# A nanobody against a DUF3617 protein, mutation by mutation

Our target was a DUF3617 family protein from Hansschlegelia, or possibly one domain of it.

Target sequence: MTAGFLRASLAAALGLALGCSPAWAENPFAGTWAPSCDPAPAKVVDNKLATLVFLDGAVKFSDFQCEILGWRKQGKRYRSELTCFKKGAEPVKRELAVRQIGEKLKVVVSEGAYAKILERCGN

The site combined strand residues, including E67, T83, F85 and K93, with loop residues such as G57, L69 and the stretch from K86 to P91. The binder was a 117-residue nanobody, numbered sequentially along its chain rather than by an antibody scheme.

Starting binder: QVQLQESGGGLVQPGGSLRLSCAASGFTLINYEMRWYRQAPGEEREFVAFITGRLGLTNYADSVKGRFTISRDNGKNTLYLQMNSLKPEDTAVYFCVAEDRSDNESWGQGTQVTVSS

Predicted structure:
Amino acid sequence: MTAGFLRASLAAALGLALGCSPAWAENPFAGTWAPSCDPAPAKVVDNKLATLVFLDGAVKFSDFQCEILGWRKQGKRYRSELTCFKKGAEPVKRELAVRQIGEKLKVVVSEGAYAKILERCGN
Amino acid sequence: QVQLQESGGGLVQPGGSLRLSCAASGFTLINYEMRWYRQAPGEEREFVAFITGRLGLTNYADSVKGRFTISRDNGKNTLYLQMNSLKPEDTAVYFCVAEDRSDNESWGQGTQVTVSS
Repeated sequence: MTAGFLRASLAAALGLALGCSPAWAENPFAGTWAPSCDPAPAKVVDNKLATLVFLDGAVKFSDFQCEILGWRKQGKRYRSELTCFKKGAEPVKRELAVRQIGEKLKVVVSEGAYAKILERCGN
Repeated sequence: QVQLQESGGGLVQPGGSLRLSCAASGFTLINYEMRWYRQAPGEEREFVAFITGRLGLTNYADSVKGRFTISRDNGKNTLYLQMNSLKPEDTAVYFCVAEDRSDNESWGQGTQVTVSS
């Protein structure tokens, strides 16, 4: 009865060997994130600048748009290289680090580009 | 080693259009950041456009935004730059550039674009 499980495991490994995208290529944090999701008018500008949006394979924050090149996971820590750009500028490389802290994330982008503790906003 | 070959440059009147091609060999474009740069006589190289490898995200210099479109055809392993509404200021040698994840750049030989009455 255990042979079937081993075949399924081998098939998954073979899928990776055949160039299938690993599950780590997906964006596990999809959604809008901010230090506070409170829509209070006095904080709208600060939240707008601090808001970070994870999309499928991408992340947006401040005036950057970045492609996520591939996630590496070690426990509650996730890292990826990024190709980032601002409007009108050539791309730059950055490193993204995400640490899960309960329901929050600590998100850091290298070269001082971003560093915040965030909660998920909206649905 | 040069593995990028640009083509499609030439002389065109203001308001005209050209499409530049950059044929790649020895690697697959979809895994690389691809860029166009240009250089006019006596000037530094200027960023024109780029496309990311996986998602195909694009960005343009302000001077060409809305007139130029970067694209690629993975089946032909070819990068394109569609240039519309050309102006004399667009006159330059245009270079195709590939960058791998180790920041190694490969440059094409360049193709001359001349916009003149």

At the outset, the binder's CDR2 lay across target E67 and F85, while its framework residues Y37 and F47 met the loop carrying target E90. Every structure and outcome you will meet here was computed, not measured, and real binding may differ. A script chose the mutations, always in the binder, and each variant was built on and compared with the best design so far, the incumbent.

## 1. D103N

From what the model said, D103N likely enhanced binding. In CDR3, the aspartate had only grazed target K93, whereas the asparagine formed a hydrogen bond with target E81. A neutral amide can donate hydrogen bonds and is not repelled by a carboxylate, which plausibly explains the gain. Binder R35 lost its salt bridge to target E90, but the variant still became the incumbent.

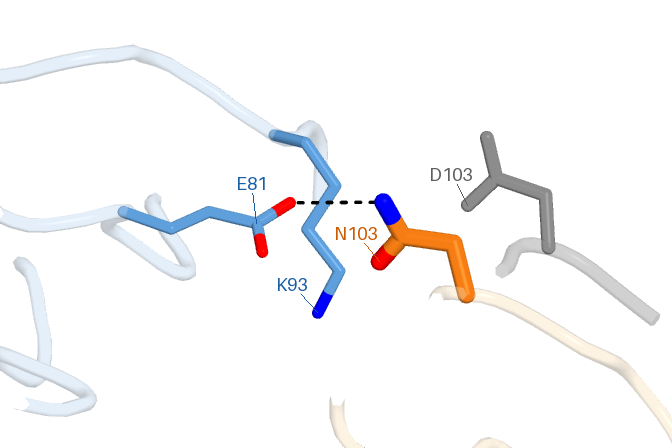
D103N near target E81 and K93, with the old side chain gray, the new one orange and the target's residues blue. Here and below, any dashes link polar atoms that lie close in one sampled model; only those that persist from model to model count as bonds in the text.

## 2. R35W and N103D

The verdict on R35W with N103D was a large predicted loss of binding. The model could not place this variant reliably. Before, R35 in CDR1 had rested against target P91, and N103 had bonded to target E81. Since N103D merely restored the starting residue, which had been compatible with a pose, suspicion fell on the tryptophan, perhaps too bulky there. The incumbent stayed.

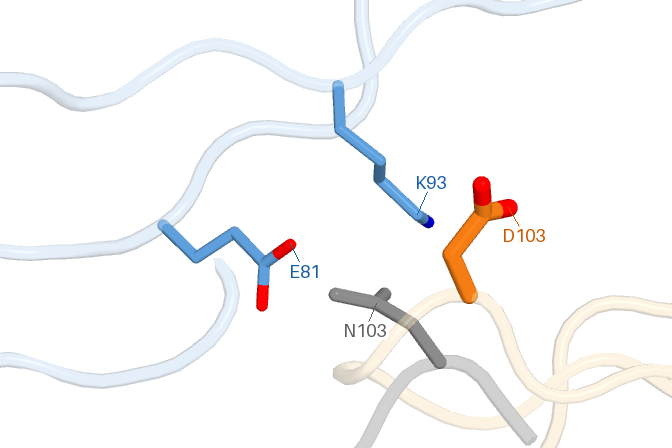
N103D near target E81 and K93, with the variant laid onto the earlier design's pose.

## 3. E33L, R54N and L55V

Here is what E33L, R54N and L55V did together: they raised predicted affinity. In CDR1, position 33 traded a salt bridge with target K93 for nonpolar contact with target P91. In CDR2, N54 kept the backbone hydrogen bond to target E67 and settled against that residue, giving up the arginine's bond to the backbone of target I68. V55 kept the leucine's contacts with target G57 and E67.

Elsewhere, binder Y37 and F50 gained contact with target E90, and binder N59 with target K87, while binder R101 lost a bond to the backbone of target L69. That suggests a snugger fit overall, though no single mutation could take the credit. All three were carried forward.

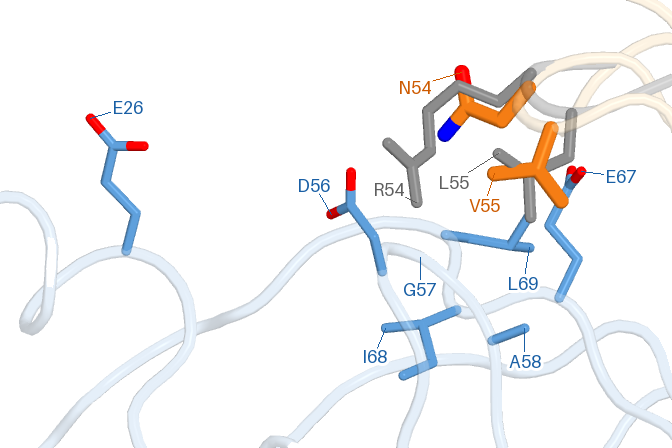
L55V and R54N near target G57, E67, I68 and L69.

## 4. F50Y

The F50Y variant was classed as strongly affinity-lowering in the prediction. F50, in CDR2, had nestled against target F85, E90 and P91, and with tyrosine no dependable pose emerged. Notice that the only addition was a hydroxyl. I would infer that this largely nonpolar niche had either no room or no partner for it. Phenylalanine was kept.

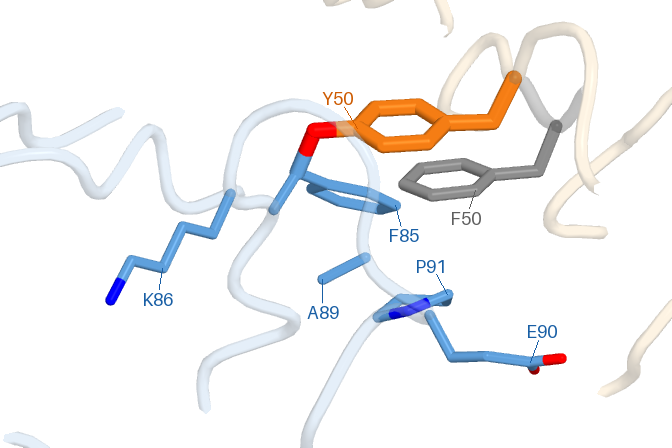
F50Y beside target F85, E90 and P91.

## 5. T52R and N59L

According to the model, T52R with N59L likely weakened binding severely. It found no convincing arrangement for the complex. Both positions are in CDR2: T52 had hydrogen-bonded to target E67, and N59 had lain against target F85 and K87 while bonding to the backbone of K86, G88 and A89.

Leucine's side chain cannot make such bonds. Arginine might seem a natural partner for glutamate, but may have been too long for a spot filled by threonine. Either could have been responsible, and neither was kept.

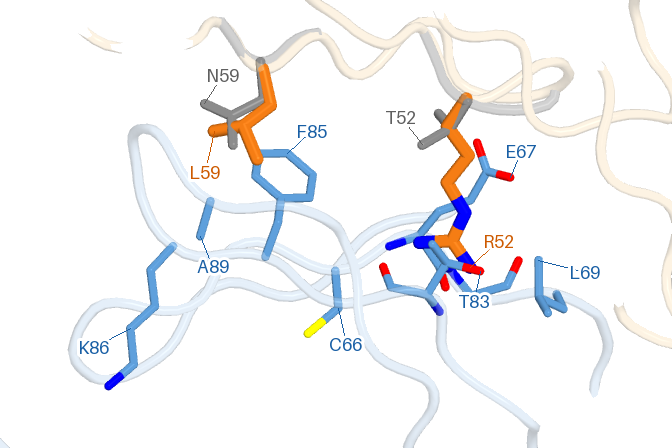
N59L and T52R near target E67, F85, K86 and A89, with the variant laid onto the earlier design's pose.

## 6. R35E, F50V and V55L

The combination of R35E, F50V and V55L seemed, in the prediction, to hurt binding badly. Again the pose was unresolved. R35 had only brushed target E90 and P91, but a glutamate there would put like charges close together. Valine at 50 removed the ring that had met target F85, E90 and P91. Leucine at 55 had already been accommodated beside target G57 and E67, making it the least likely culprit. The incumbent held.

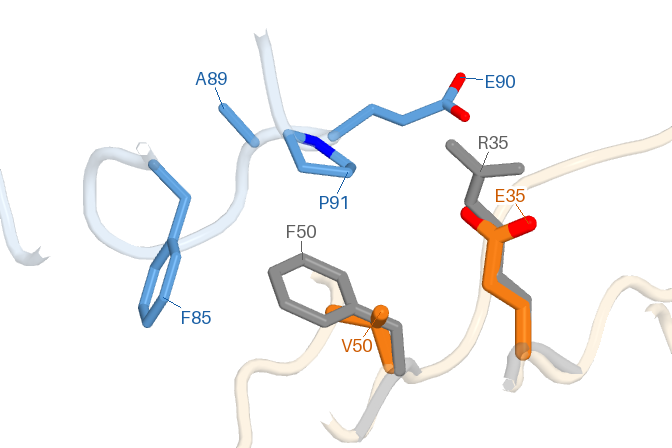
F50V and R35E near target F85, E90 and P91, with the variant laid onto the earlier design's pose.

## 7. F50L, G53L and N54Q

What did F50L, G53L and N54Q do to this binder? They lowered its predicted affinity. L50 still touched target F85 and P91 but no longer E90. L53 gained a backbone hydrogen bond to target E67 and leaned on both E67 and target L69. Q54 retained its backbone bond to E67 but lost the asparagine's close fit. The losses at 50 and 54 may have outweighed the gain at 53, and the set was dropped.

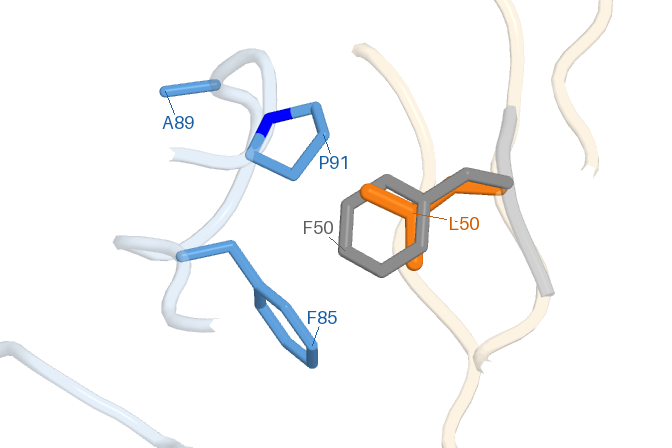
F50L near target F85, A89 and P91, with the old binder laid onto the new pose.

## 8. L57F

Variant L57F came out of the calculation as affinity-lowering. This CDR2 leucine had sat against target Q65, E67 and F85. Phenylalanine kept those neighbours and reached target A58 as well, so the contacts did not explain the decline. Touching more of the target was no guarantee of a better prediction, and leucine remained.

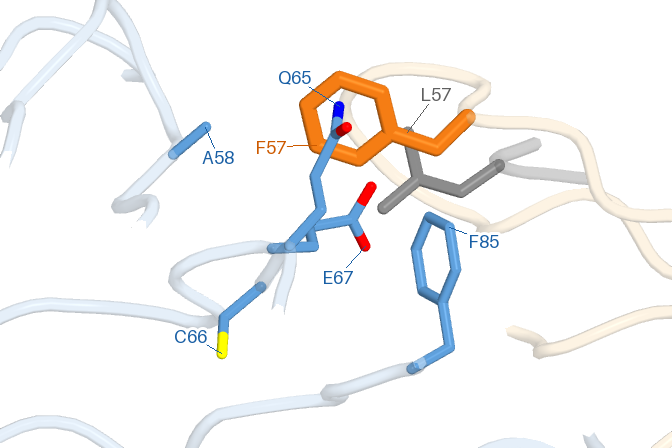
L57F among target A58, Q65, E67 and F85.

## 9. L33K

Going by the model, L33K likely diminished binding by a wide margin. Leucine had rested on target P91; lysine lay against target T83 instead, and the salt bridge between binder E99 and target K93 disappeared. The starting glutamate at 33 had paired with that same K93, so a positive charge here plausibly repelled it or competed for E99. The mutation was discarded.

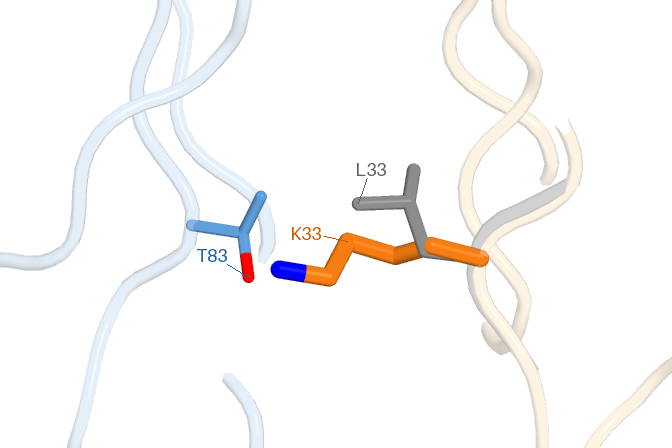
L33K beside target T83, with the old binder laid onto the new pose.

## 10. L33V, F50L and N54D

The assessment of L33V, F50L and N54D was that they seemed to do great harm to predicted binding. No trustworthy pose was found. The first two shrank side chains that had touched target P91, and the third put a negative charge right against target E67. L50 had yielded a pose in variant 7, so it was probably not the whole story. Repulsion from D54 is a reasonable but untested explanation. The incumbent was unchanged.

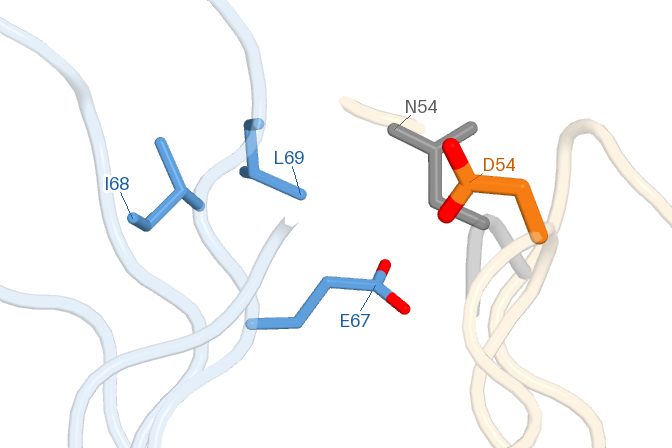
N54D near target E67, I68 and L69, with the variant laid onto the earlier design's pose.

## 11. F50Y and L57F

Here is the effect of F50Y with L57F: predicted affinity fell steeply. Both original residues had flanked target F85, and with both enlarged the model could not settle on a complex. Each mutation had been unfavorable alone, and F50Y had been enough to unsettle the pose. Pairing them offered no rescue, so neither went forward.

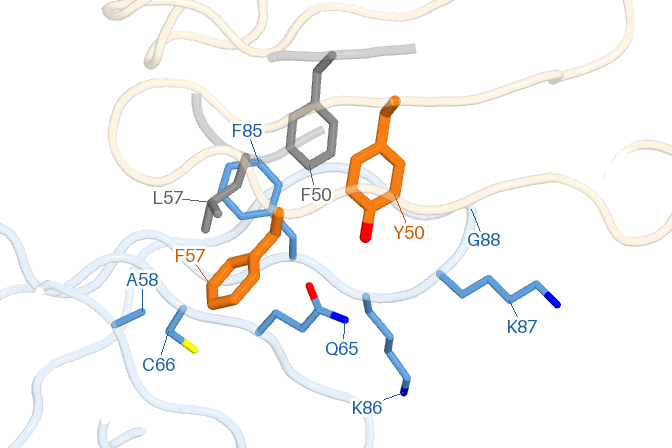
L57F and F50Y near target A58, Q65, F85 and K86.

## 12. M34L and G53A

The variant carrying M34L and G53A was predicted to be affinity-enhancing. Position 34, in CDR1, had no consistent contact with the target before or after. In CDR2, G53 had merely skimmed target E67, while A53 made a backbone hydrogen bond to it.

Alanine restricts backbone flexibility and may have steadied the loop. L53 had made this bond too, though in a variant burdened with other changes. An indirect contribution from L34 could not be excluded, and both mutations entered the new incumbent.

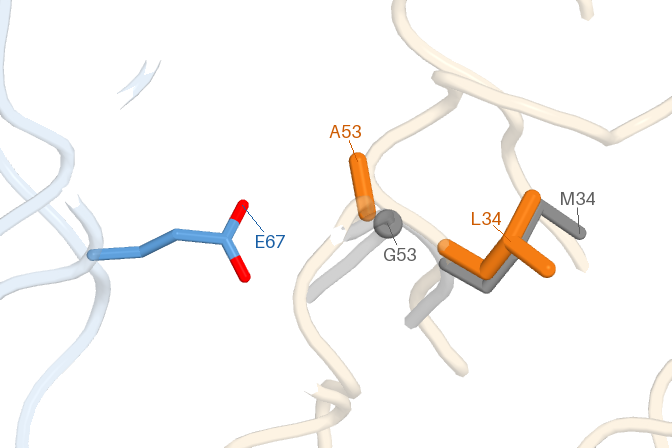
G53A and M34L, shown with target E67.

## 13. S102A

As far as the model could tell, S102A likely had no appreciable effect on binding. Neither serine nor alanine at this CDR3 position stayed in touch with the target, so removing the hydroxyl apparently cost nothing. With nothing gained either, the incumbent kept its serine.

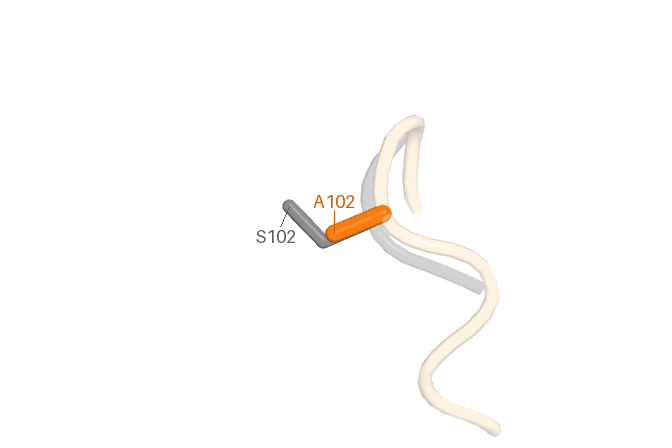
S102A, with the old binder laid onto the new pose and no target residue close enough to be drawn.

## 14. L33Y and L57P

Taken together, L33Y and L57P seemed very damaging to modelled binding. The binder's placement became uncertain. L33 had by now been only lightly touching target T83 and P91, while L57 had pressed against target E67 and F85. Tyrosine may have crowded the first spot; proline, which lacks a backbone NH and reaches less far, may have distorted CDR2. The causes could not be separated, and both mutations were left behind.

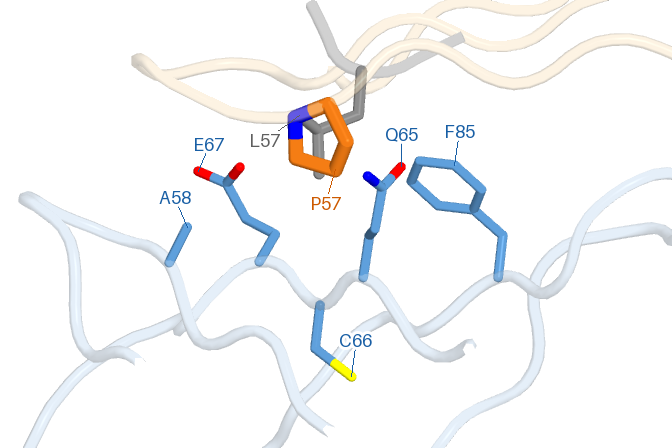
L57P near target Q65, E67 and F85.

## 15. F50Y

Here is what F50Y did in the updated incumbent: it sharply reduced predicted affinity. Phenylalanine had still been seated against target F85, E90 and P91, and tyrosine once more left no credible pose. Having L34 and A53 evidently did not make the hydroxyl acceptable, so F50 stayed.

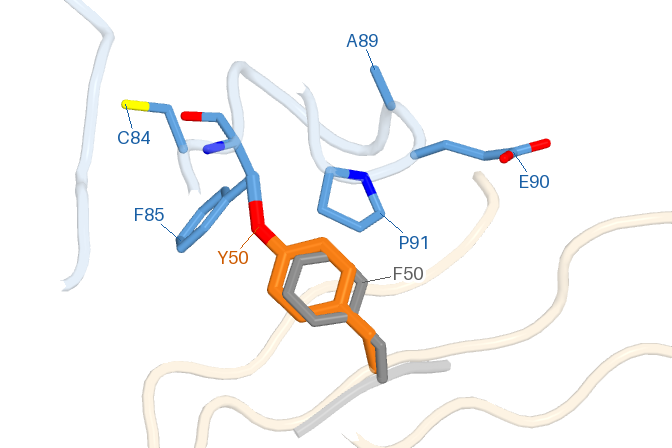
F50Y near target F85, A89, E90 and P91.

## 16. L34M and N54G

The prediction marked L34M with N54G as heavily affinity-lowering. Position 34 again made no lasting target contact. Glycine at 54 lost both the asparagine's backbone hydrogen bond and its close fit against target E67, and binder E99 lost its salt bridge to target K93. Since even a backbone bond vanished, I would guess that glycine loosened the loop, although the return to methionine may have contributed. The incumbent stood.

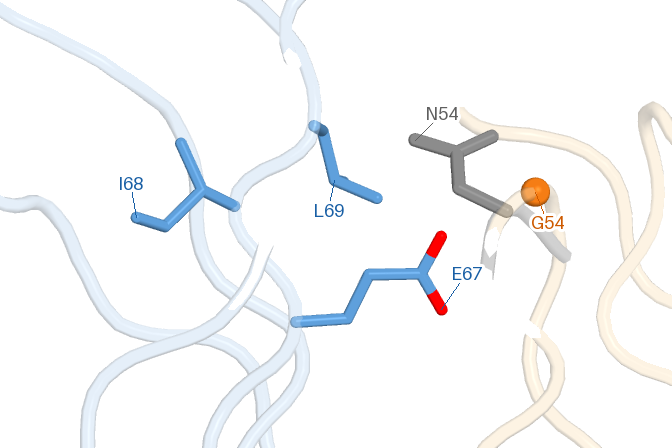
N54G near target E67, I68 and L69.

## 17. T52Y and N54V

On the model's account, T52Y with N54V likely cut binding drastically. It gave no pose we could rely on. Both original residues had hydrogen-bonded to target E67 and lain close against it. Tyrosine is much larger than threonine, and branched valine tolerates fewer backbone shapes than asparagine, so either could have spoiled that fit. Neither was retained.

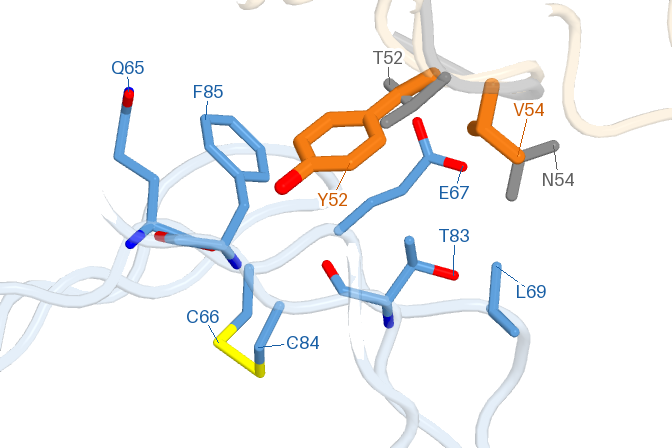
T52Y and N54V near target E67, L69 and F85, with the variant laid onto the earlier design's pose.

## 18. T58V and R101I

The reading on T58V with R101I was that predicted binding seemed to suffer. In CDR2, position 58 only grazed target F85 with either residue. In CDR3, R101 had lain along target L69 and hydrogen-bonded to its backbone, whereas isoleucine just brushed target E81. Binder L33 gained contact with target T83, but losing the arginine's reach and hydrogen bonding probably mattered more. The variant was set aside.

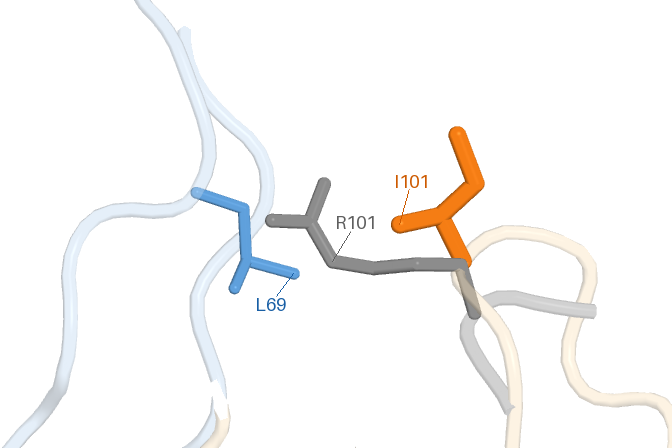
R101I beside target L69.

## What this target wants from a binder

The overall best design was variant 12, carrying E33L, M34L, G53A, R54N, L55V and D103N. It was predicted to bind far better than the start, with a confidently modelled interface.

Final binder: QVQLQESGGGLVQPGGSLRLSCAASGFTLINYLLRWYRQAPGEEREFVAFITANVGLTNYADSVKGRFTISRDNGKNTLYLQMNSLKPEDTAVYFCVAEDRSNNESWGQGTQVTVSS

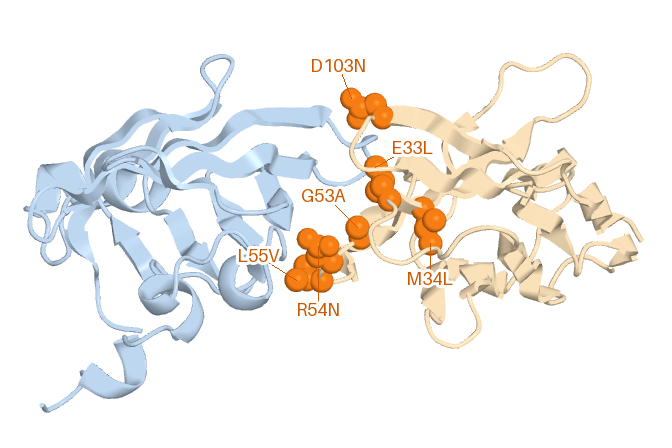
The whole final complex, with the target pale blue, the binder pale orange and the side chains that differ from the start as orange spheres.

The predictions favored a compact CDR2 wrapped around target E67, with binder T52 hydrogen-bonding to it and A53, N54 and V55 adding backbone bonds. They favored nonpolar side chains around target F85: phenylalanine at 50, which also met target E90 and P91, and leucine at 57. The amide of binder N59 suited the backbone of the target loop from K86 to A89, while framework aromatics Y37 and F47 met target E90. In CDR3, acidic E99 and neutral, polar N103 ended up engaging target K93, and the long R101 reached target L69.

The clearest things to avoid, on these predictions, were tyrosine at 50, lysine at 33, phenylalanine at 57 and aspartate at 103. More tentatively, because they came with other mutations, the model disfavored tryptophan or glutamate at 35, smaller residues at 50, bulk at 52, proline at 57, and replacing N54, N59 or R101.